The target was an archaeal toxin of the RelE/ParE family, part of a type II toxin-antitoxin system.

Target sequence: MPYEIIIPEKIQRIIDKKCDNHLKKRLYTKLLKLENAPQSYAKPLRVPLAGIWEIYFEKRWRVLFEINENEKMIIIVGFKHKDEMA

The starting design was a 93-residue minibinder: SSGENTVAFKLQIVLTYAALAREIFAAARAERDPARKLRLYRRLQENLGELVAFLRDAVREEPRSRYGGRFRRYYRKYSRAYRRNRRRVAALE

Modelled complex:
């Protein structure tokens, strides 16, 4: 059963602020690929952010998410420029 | 078949494609240079083609979802828009 993708309102506002419709189209299409195999496309972050996964988007963007295996949900928790990751 | 949140996410993708189509169409209509106008209508053709393909998959995958009727309506709408725009491009080539 595929994972459901959740974009919380706070994260959606960040996406709307940072992305025009061209970039949003590419972002959402990329996120849809996580439905079936999220761990195949992502890497886990280190211990201070344990439970958080990361994918790259358009070289300079990072999408951060949690995976809830019990509910089969992927919850987007961050959309950041690579320089914000430090 | 997908859950309620995934179907809502697919609808958001459709609406994003539709918004982009409107932007490109408006730009193409306003463009006075024939070569740039043609390039914009070709971009619209690509966007509509992708949208129609996505809608075809959504209609197949989500026939009974809360948005199934909307996906079918949009599929018909944007298939017509795609065909109209193909003729528009051909007339300018």
């Amino acid at each position: 059963m595929p994972y459901e993708i959740i974009i919380p309102e706070k994260i959606q506002r960040i996406i709307d602020k940072k992305c025009d419709n061209h970039l949003k189209k590419r972002l959402y299409t990329k996120l849809l690929k996580l439905e079936n195999a999220p761990q195949s496309y992502a890497k886990p972050l280190r211990v201070p952010l344990a439970g958080i996964w990361e994918i790259y988007f358009e070289k300079r963007w990072r999408v951060l998410f949690e995976i809830n295996e019990n509910e089969k949900m992927i919850i987007i928790v961050g959309f950041k420029h690579k320089d914000e990751m430090a | 078949s997908s859950g309620e949140n995934t179907v809502a996410f697919k609808l958001q993708i459709v609406l994003t494609y539709a918004a982009l189509a409107r932007e490109i169409f408006a730009a193409a209509r306003a463009e006075r240079d024939p070569a740039r106008k043609l390039r914009l209508y070709r971009r619209l053709q690509e966007n509509l083609g992708e949208l129609v393909a996505f809608l075809r998959d959504a209609v197949r995958e989500e026939p009974r979802s809360r948005y199934g009727g909307r996906f079918r309506r949009y599929y018909r709408k944007y298939s017509r828009a795609y065909r109209r725009n193909r003729r528009r491009v051909a007339a300018l080539e």

The site on the target combined a helical face, running from N21 to E35, with the strand and loop residues Y3 to I7. It offered a hydrophobic patch (I5, I7, Y28, L31 and L32) and a more polar stretch (N21, H22, K24 and K25). The binder's first helix lay across both, with some support from its second.

All structures and outcomes were computed rather than measured. Each mutant was made from the best design so far, called the template, and compared with it.

## Mutant 1: E50K

E50, in the binder's second helix, formed a salt bridge with target K25. E50K was a probable impairment to binding, and the template was kept. The mutant had no reliable pose, but the charge reversal suggested a cause: an attraction to K25 had been replaced by a likely repulsion.

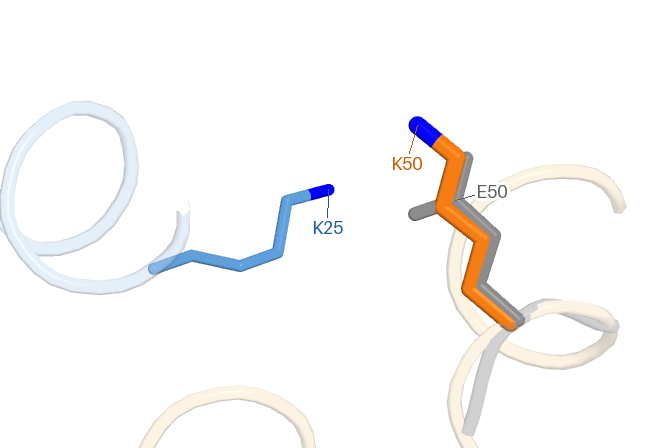
E50K beside target K25, overlaid on the template's pose, with the old side chain gray, the new one orange and target residues blue. Dashes in these pictures mark polar contacts in a single prediction; only those that persist from model to model count as bonds in the text.

## Mutant 2: Y17I

Y17, in the binder's first helix, rested against target K25. The predicted effect of Y17I was to leave binding about as it was, so it was not adopted. Isoleucine also leaned on K25. Lysine has a hydrocarbon stem beneath its charged tip, and an aliphatic side chain apparently covered it as well as a ring did.

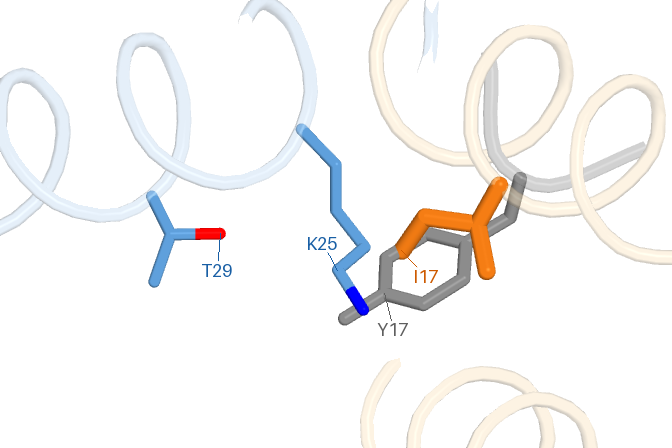
Y17I with target K25 and T29.

## Mutant 3: G3N

G3, in the binder's N-terminal loop, only grazed target E4. With G3N introduced, binding was expected to stay about the same, and the template stood. Asparagine brushed target E4 and I6. The hydrogen bond to the target's E4 passed from binder N5 to T6, while binder Q12 lost its hydrogen bond to target Y28 and packed against the target's Q12. These exchanges seemed to cancel out.

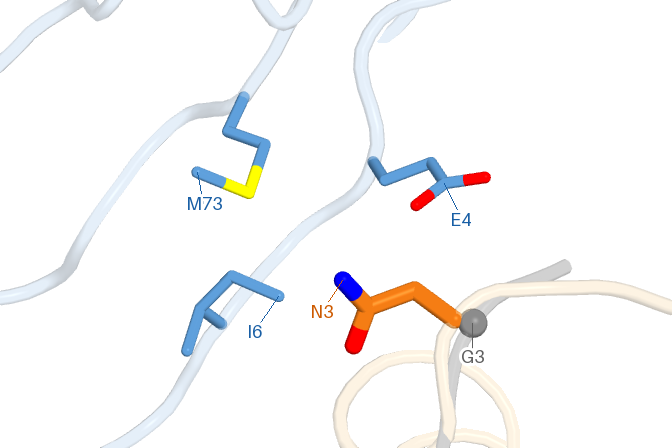
G3N with target E4, I6 and M73, the old binder overlaid on the new pose.

## Mutant 4: F9Y/Y17D

Binder F9 sat among target I5, I7, Y28, L31 and L32, and Y17 lay against target K25. F9Y/Y17D was predicted to be detrimental and was discarded. No dependable pose emerged. A hydroxyl may have been costly to bury in the hydrophobic patch, and aspartate offered little surface for the lysine stem, but the two effects could not be separated.

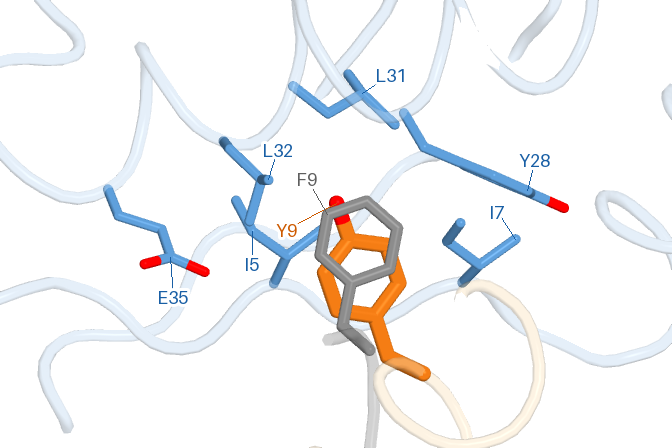
F9Y with target I5, I7, Y28, L31, L32 and E35.

## Mutant 5: G3D/Y17F

This pair altered the binder's glycine near target E4 and its tyrosine on target K25. In the presence of G3D/Y17F, modelled binding appeared unaffected, and the template remained. Phenylalanine preserved the K25 packing, suggesting that the tyrosine hydroxyl was dispensable. Aspartate brought a like charge close to target E4 with no evident net penalty, and the hydrogen bond to that residue again moved from binder N5 to T6.

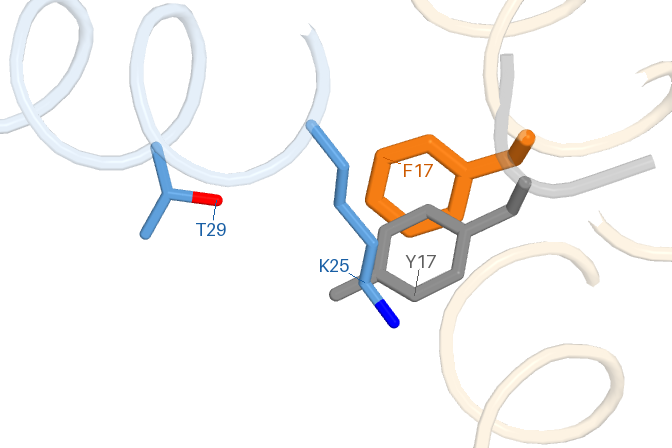
Y17F with target K25 and T29.

## Mutant 6: F9Y/Y17L

The binder's F9, in the hydrophobic patch, was changed together with Y17, which covered target K25. F9Y/Y17L was a probable impairment, and a large one, so it was dropped. The complex could not be modelled with confidence. Since isoleucine and phenylalanine had been tolerated at position 17, suspicion fell on the new hydroxyl at position 9, although F9Y was not tested alone.

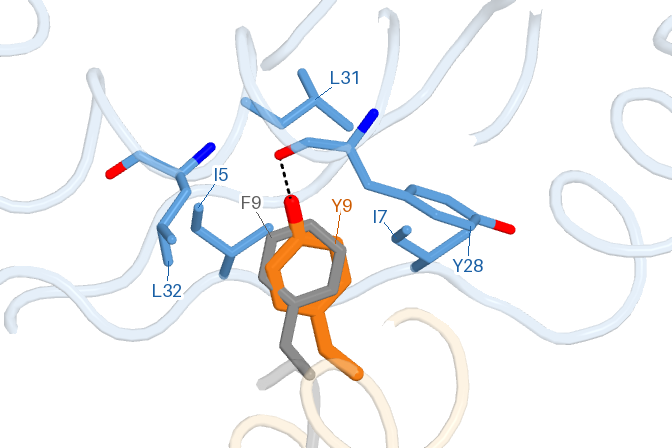
F9Y with target I5, I7, Y28, L31 and L32.

## Mutant 7: S2W/E23F

Binder S2 had no lasting contact with the target, whereas E23 hydrogen-bonded to target N21 and packed against it. The predicted effect of S2W/E23F was to weaken binding greatly, and neither mutation was kept. The pose was uncertain. Phenylalanine could not supply the hydrogen bond to N21, and tryptophan may have crowded the other end of the site; either could have been responsible.

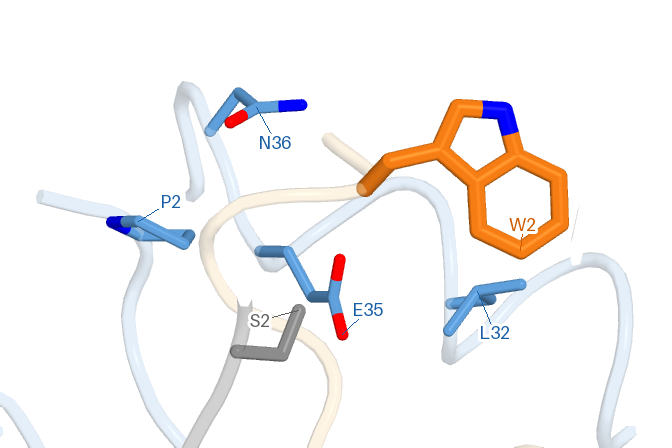
S2W with target P2, L32, E35 and N36, the mutant overlaid on the template's pose.

## Mutant 8: G3E/F9L

Binder G3 lay at the fringe of target E4, and F9 reached across the hydrophobic patch. With G3E/F9L introduced, binding was expected to improve, and this mutant became the template.

Glutamate made no persistent contact. Leucine retained target I5, Y28, L31 and L32 but no longer reached I7. Binder N5 also lost its packing on target I6, and binder Q12 its hydrogen bond to target Y28. A better fit of the smaller side chain was a plausible reason for the gain, though this pair alone could not assign the credit.

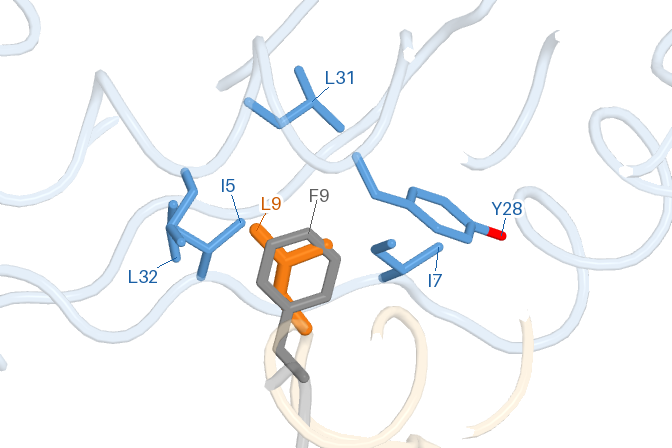
F9L with target I5, I7, Y28, L31 and L32.

## Mutant 9: A58V

A58, in the binder's second helix, made no regular contact with the target. A58V was predicted to be detrimental and was set aside. Valine did not engage the target either, so the contacts gave no explanation. Its branched side chain suits a helix less well than alanine does and may have disturbed the binder's own packing.

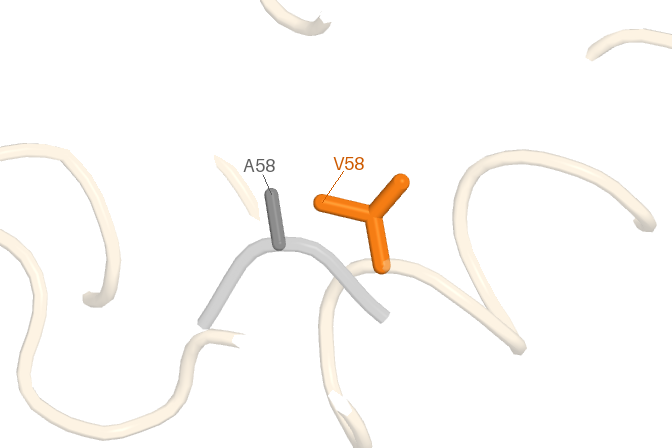
A58V, with no target residue near enough to be drawn.

## Mutant 10: A8F

A8, in the binder's first helix, made only glancing contact with target I5. In the presence of A8F, modelled binding appeared diminished, and the template was retained. The ring found no stable partner on the target, although binder T6 gained hydrogen bonds to the backbone of target I5. The added bulk seemed to buy no packing, but the contacts did not account for the decline.

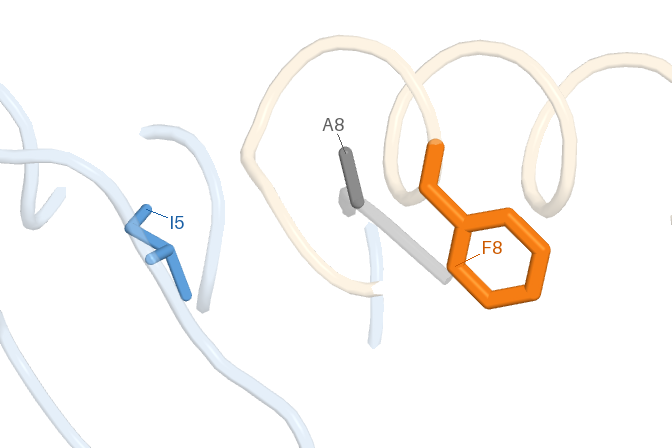
A8F with target I5.

## Mutant 11: Y17K/E23S

Binder Y17 packed against target K25, and E23 hydrogen-bonded to target N21. Y17K/E23S was a probable severe impairment and was not carried forward. No trustworthy pose was found. Lysine would have placed a positive charge beside K25, and serine was perhaps too short to reach N21, but their shares of the loss were unknown.

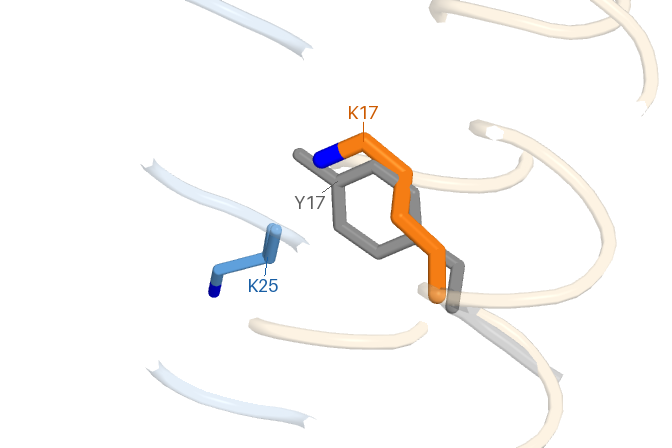
Y17K beside target K25, the mutant overlaid on the template's pose.

## Mutant 12: K10M/I13V

In the binder's first helix, K10 lay against target L32, and I13 against target Y28 and L32. The predicted effect of K10M/I13V was to weaken binding sharply, so the template stayed. The mutant lacked a well-defined pose. Valine may have left a gap over the hydrophobic patch, while methionine removed a positive charge near target E35. Neither mutation was tested separately.

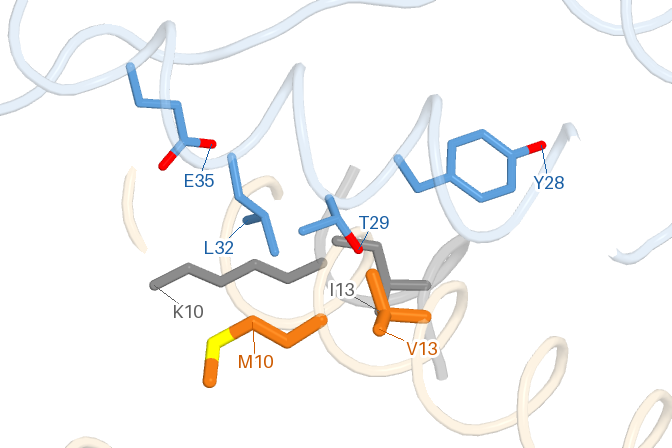
I13V and K10M with target Y28, T29, L32 and E35.

## Mutant 13: Q45N

Q45, in the binder's second helix, had no consistent partner on the target. With Q45N introduced, binding was expected to improve, and the mutation joined G3E/F9L in the template. Asparagine also stayed clear of the target, and the only added contact was packing between the binder's Q12 and the target's Q12. Any benefit was presumably indirect, and the contacts did little to explain it.

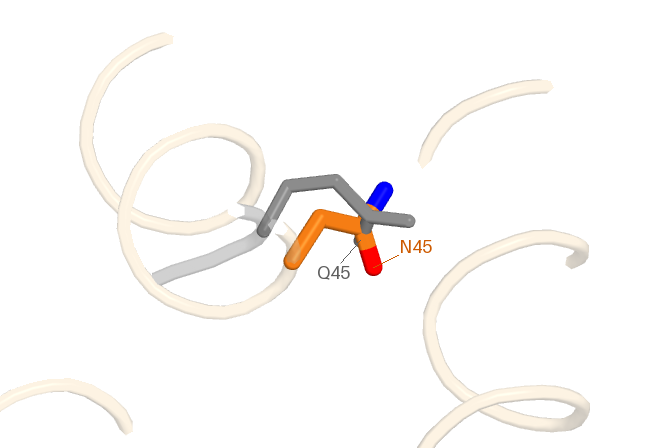
Q45N, with no target residue near enough to be drawn.

## Mutant 14: Y17H/E50K

Both binder residues engaged target K25, Y17 by packing and E50 by a salt bridge. Y17H/E50K was predicted to be strongly detrimental and was rejected. The binder took up a different pose, with H17 hydrogen-bonded to and packed against target E66, and K50 against target N68. Changing both partners of K25 had probably undone the original anchorage, consistent with the decline seen for E50K alone.

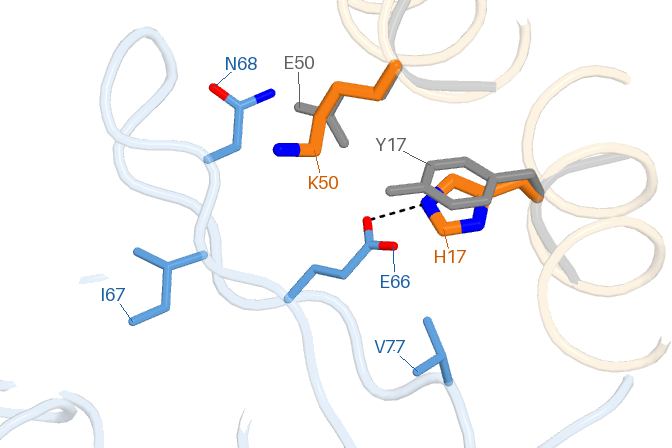
Y17H and E50K with target E66, I67, N68 and V77, the old binder overlaid on the new pose.

## Mutant 15: L9F

In the template, binder L9 packed among target I5, Y28, L31 and L32 and shared a backbone hydrogen bond with I5. In the presence of L9F, modelled binding appeared greatly diminished, and leucine was kept.

Phenylalanine reached target I7 again, but the backbone bond to I5 disappeared, as did one between binder N5 and target E9. Binder K10 lost its packing on target L32 and its salt bridge to target E35. The ring apparently fitted the patch only at its neighbors' expense. This single reversal pointed to F9L as the useful part of the earlier G3E/F9L pair.

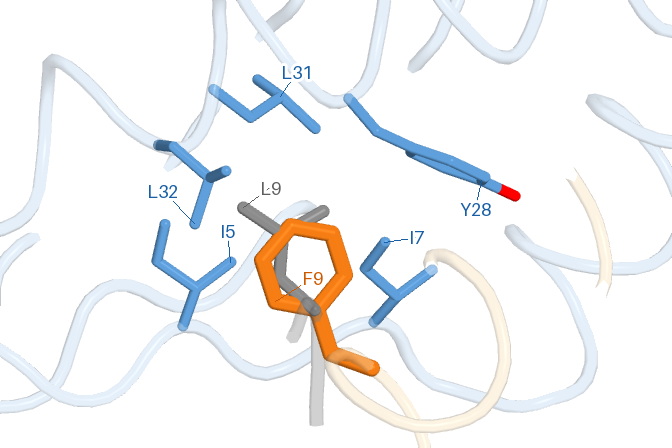
L9F with target I5, I7, Y28, L31 and L32.

## Mutant 16: E3G

E3, in the binder's N-terminal loop, had no settled contact with the target. E3G was a probable improvement and was adopted, leaving F9L/Q45N as the template.

The pose shifted, with glycine just touching target E4. Binder N5 now hydrogen-bonded to that residue and packed against it. In exchange, the backbone bonds from binder N5 to target E9 and from binder V7 to target I7 were lost, along with the packing of binder T6 on target I6. Glycine's flexibility may have let the terminus settle differently. Charge repulsion alone was a doubtful explanation, since aspartate had been tolerated here in G3D/Y17F.

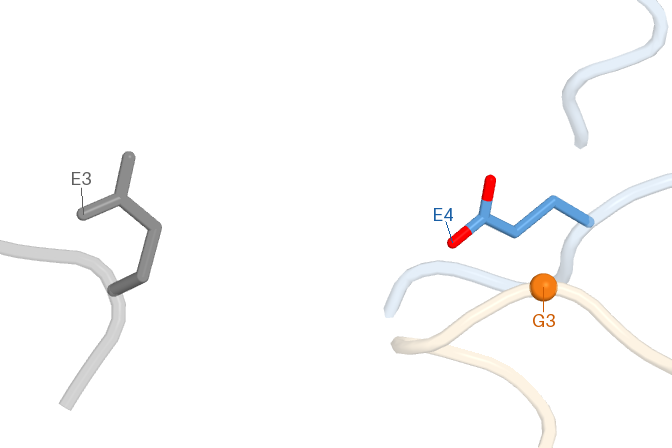
E3G with target E4, the old binder overlaid on the new pose.

## Mutant 17: L9F

With glycine restored at position 3, binder L9 still lay among target I5, Y28, L31 and L32. The predicted effect of L9F on this template was to weaken binding greatly, and it was not retained.

The ring again extended to target I7. Binder E23 gained packing on target N21, and binder N47 a hydrogen bond to target K25. However, binder T6 lost its hydrogen bond to the backbone of target I5, and binder K10 again parted from target L32. The recurrence suggested that leucine let the surrounding residues seat better, and that fit mattered more than reach.

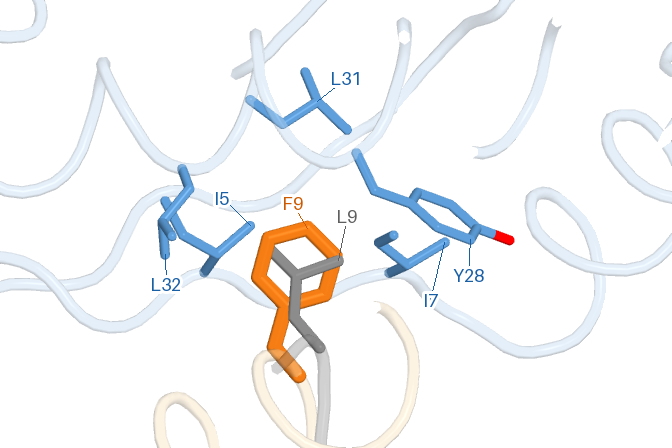
L9F with target I5, I7, Y28, L31 and L32.

## The final design

The best design was mutant 16, which differed from the start only by F9L/Q45N. It was predicted to bind far better than the starting design, and its interface was modelled with confidence.

Final sequence: SSGENTVALKLQIVLTYAALAREIFAAARAERDPARKLRLYRRLNENLGELVAFLRDAVREEPRSRYGGRFRRYYRKYSRAYRRNRRRVAALE

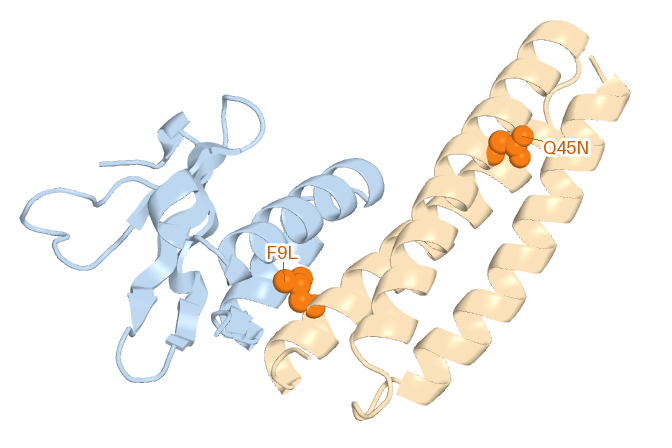
The whole final complex, with the target pale blue, the binder pale orange and the side chains that differ from the start as orange spheres.

## What the target asked of a binder

The predictions favored a helix fitted closely to the target's hydrophobic patch. The clearest preference was for leucine over phenylalanine at binder position 9, against target I5, Y28, L31 and L32. Binder K10, Q12, I13 and F54 completed the cover of target Y28 and L32. Mutants carrying F9Y or K10M/I13V fared poorly, though only as pairs of mutations.

Around target K25, the predictions favored nonpolar packing together with an opposite charge. Binder T16, L20 and position 17 supplied the packing, the last accepting tyrosine, phenylalanine or isoleucine, and E50 supplied the salt bridge. Binder E23 hydrogen-bonded to target N21, and both pairs that replaced it were strongly disfavored.

At the binder's N-terminus, glycine was preferred to glutamate at position 3, with binder E4, N5 and T6 hydrogen-bonding to the target's strand and S2 to target E35. Away from the interface, asparagine was favored at binder position 45, for unclear reasons. The predictions argued against lysine at binder position 50, charged residues at 17, an aromatic ring at 8 or 9, and valine at 58.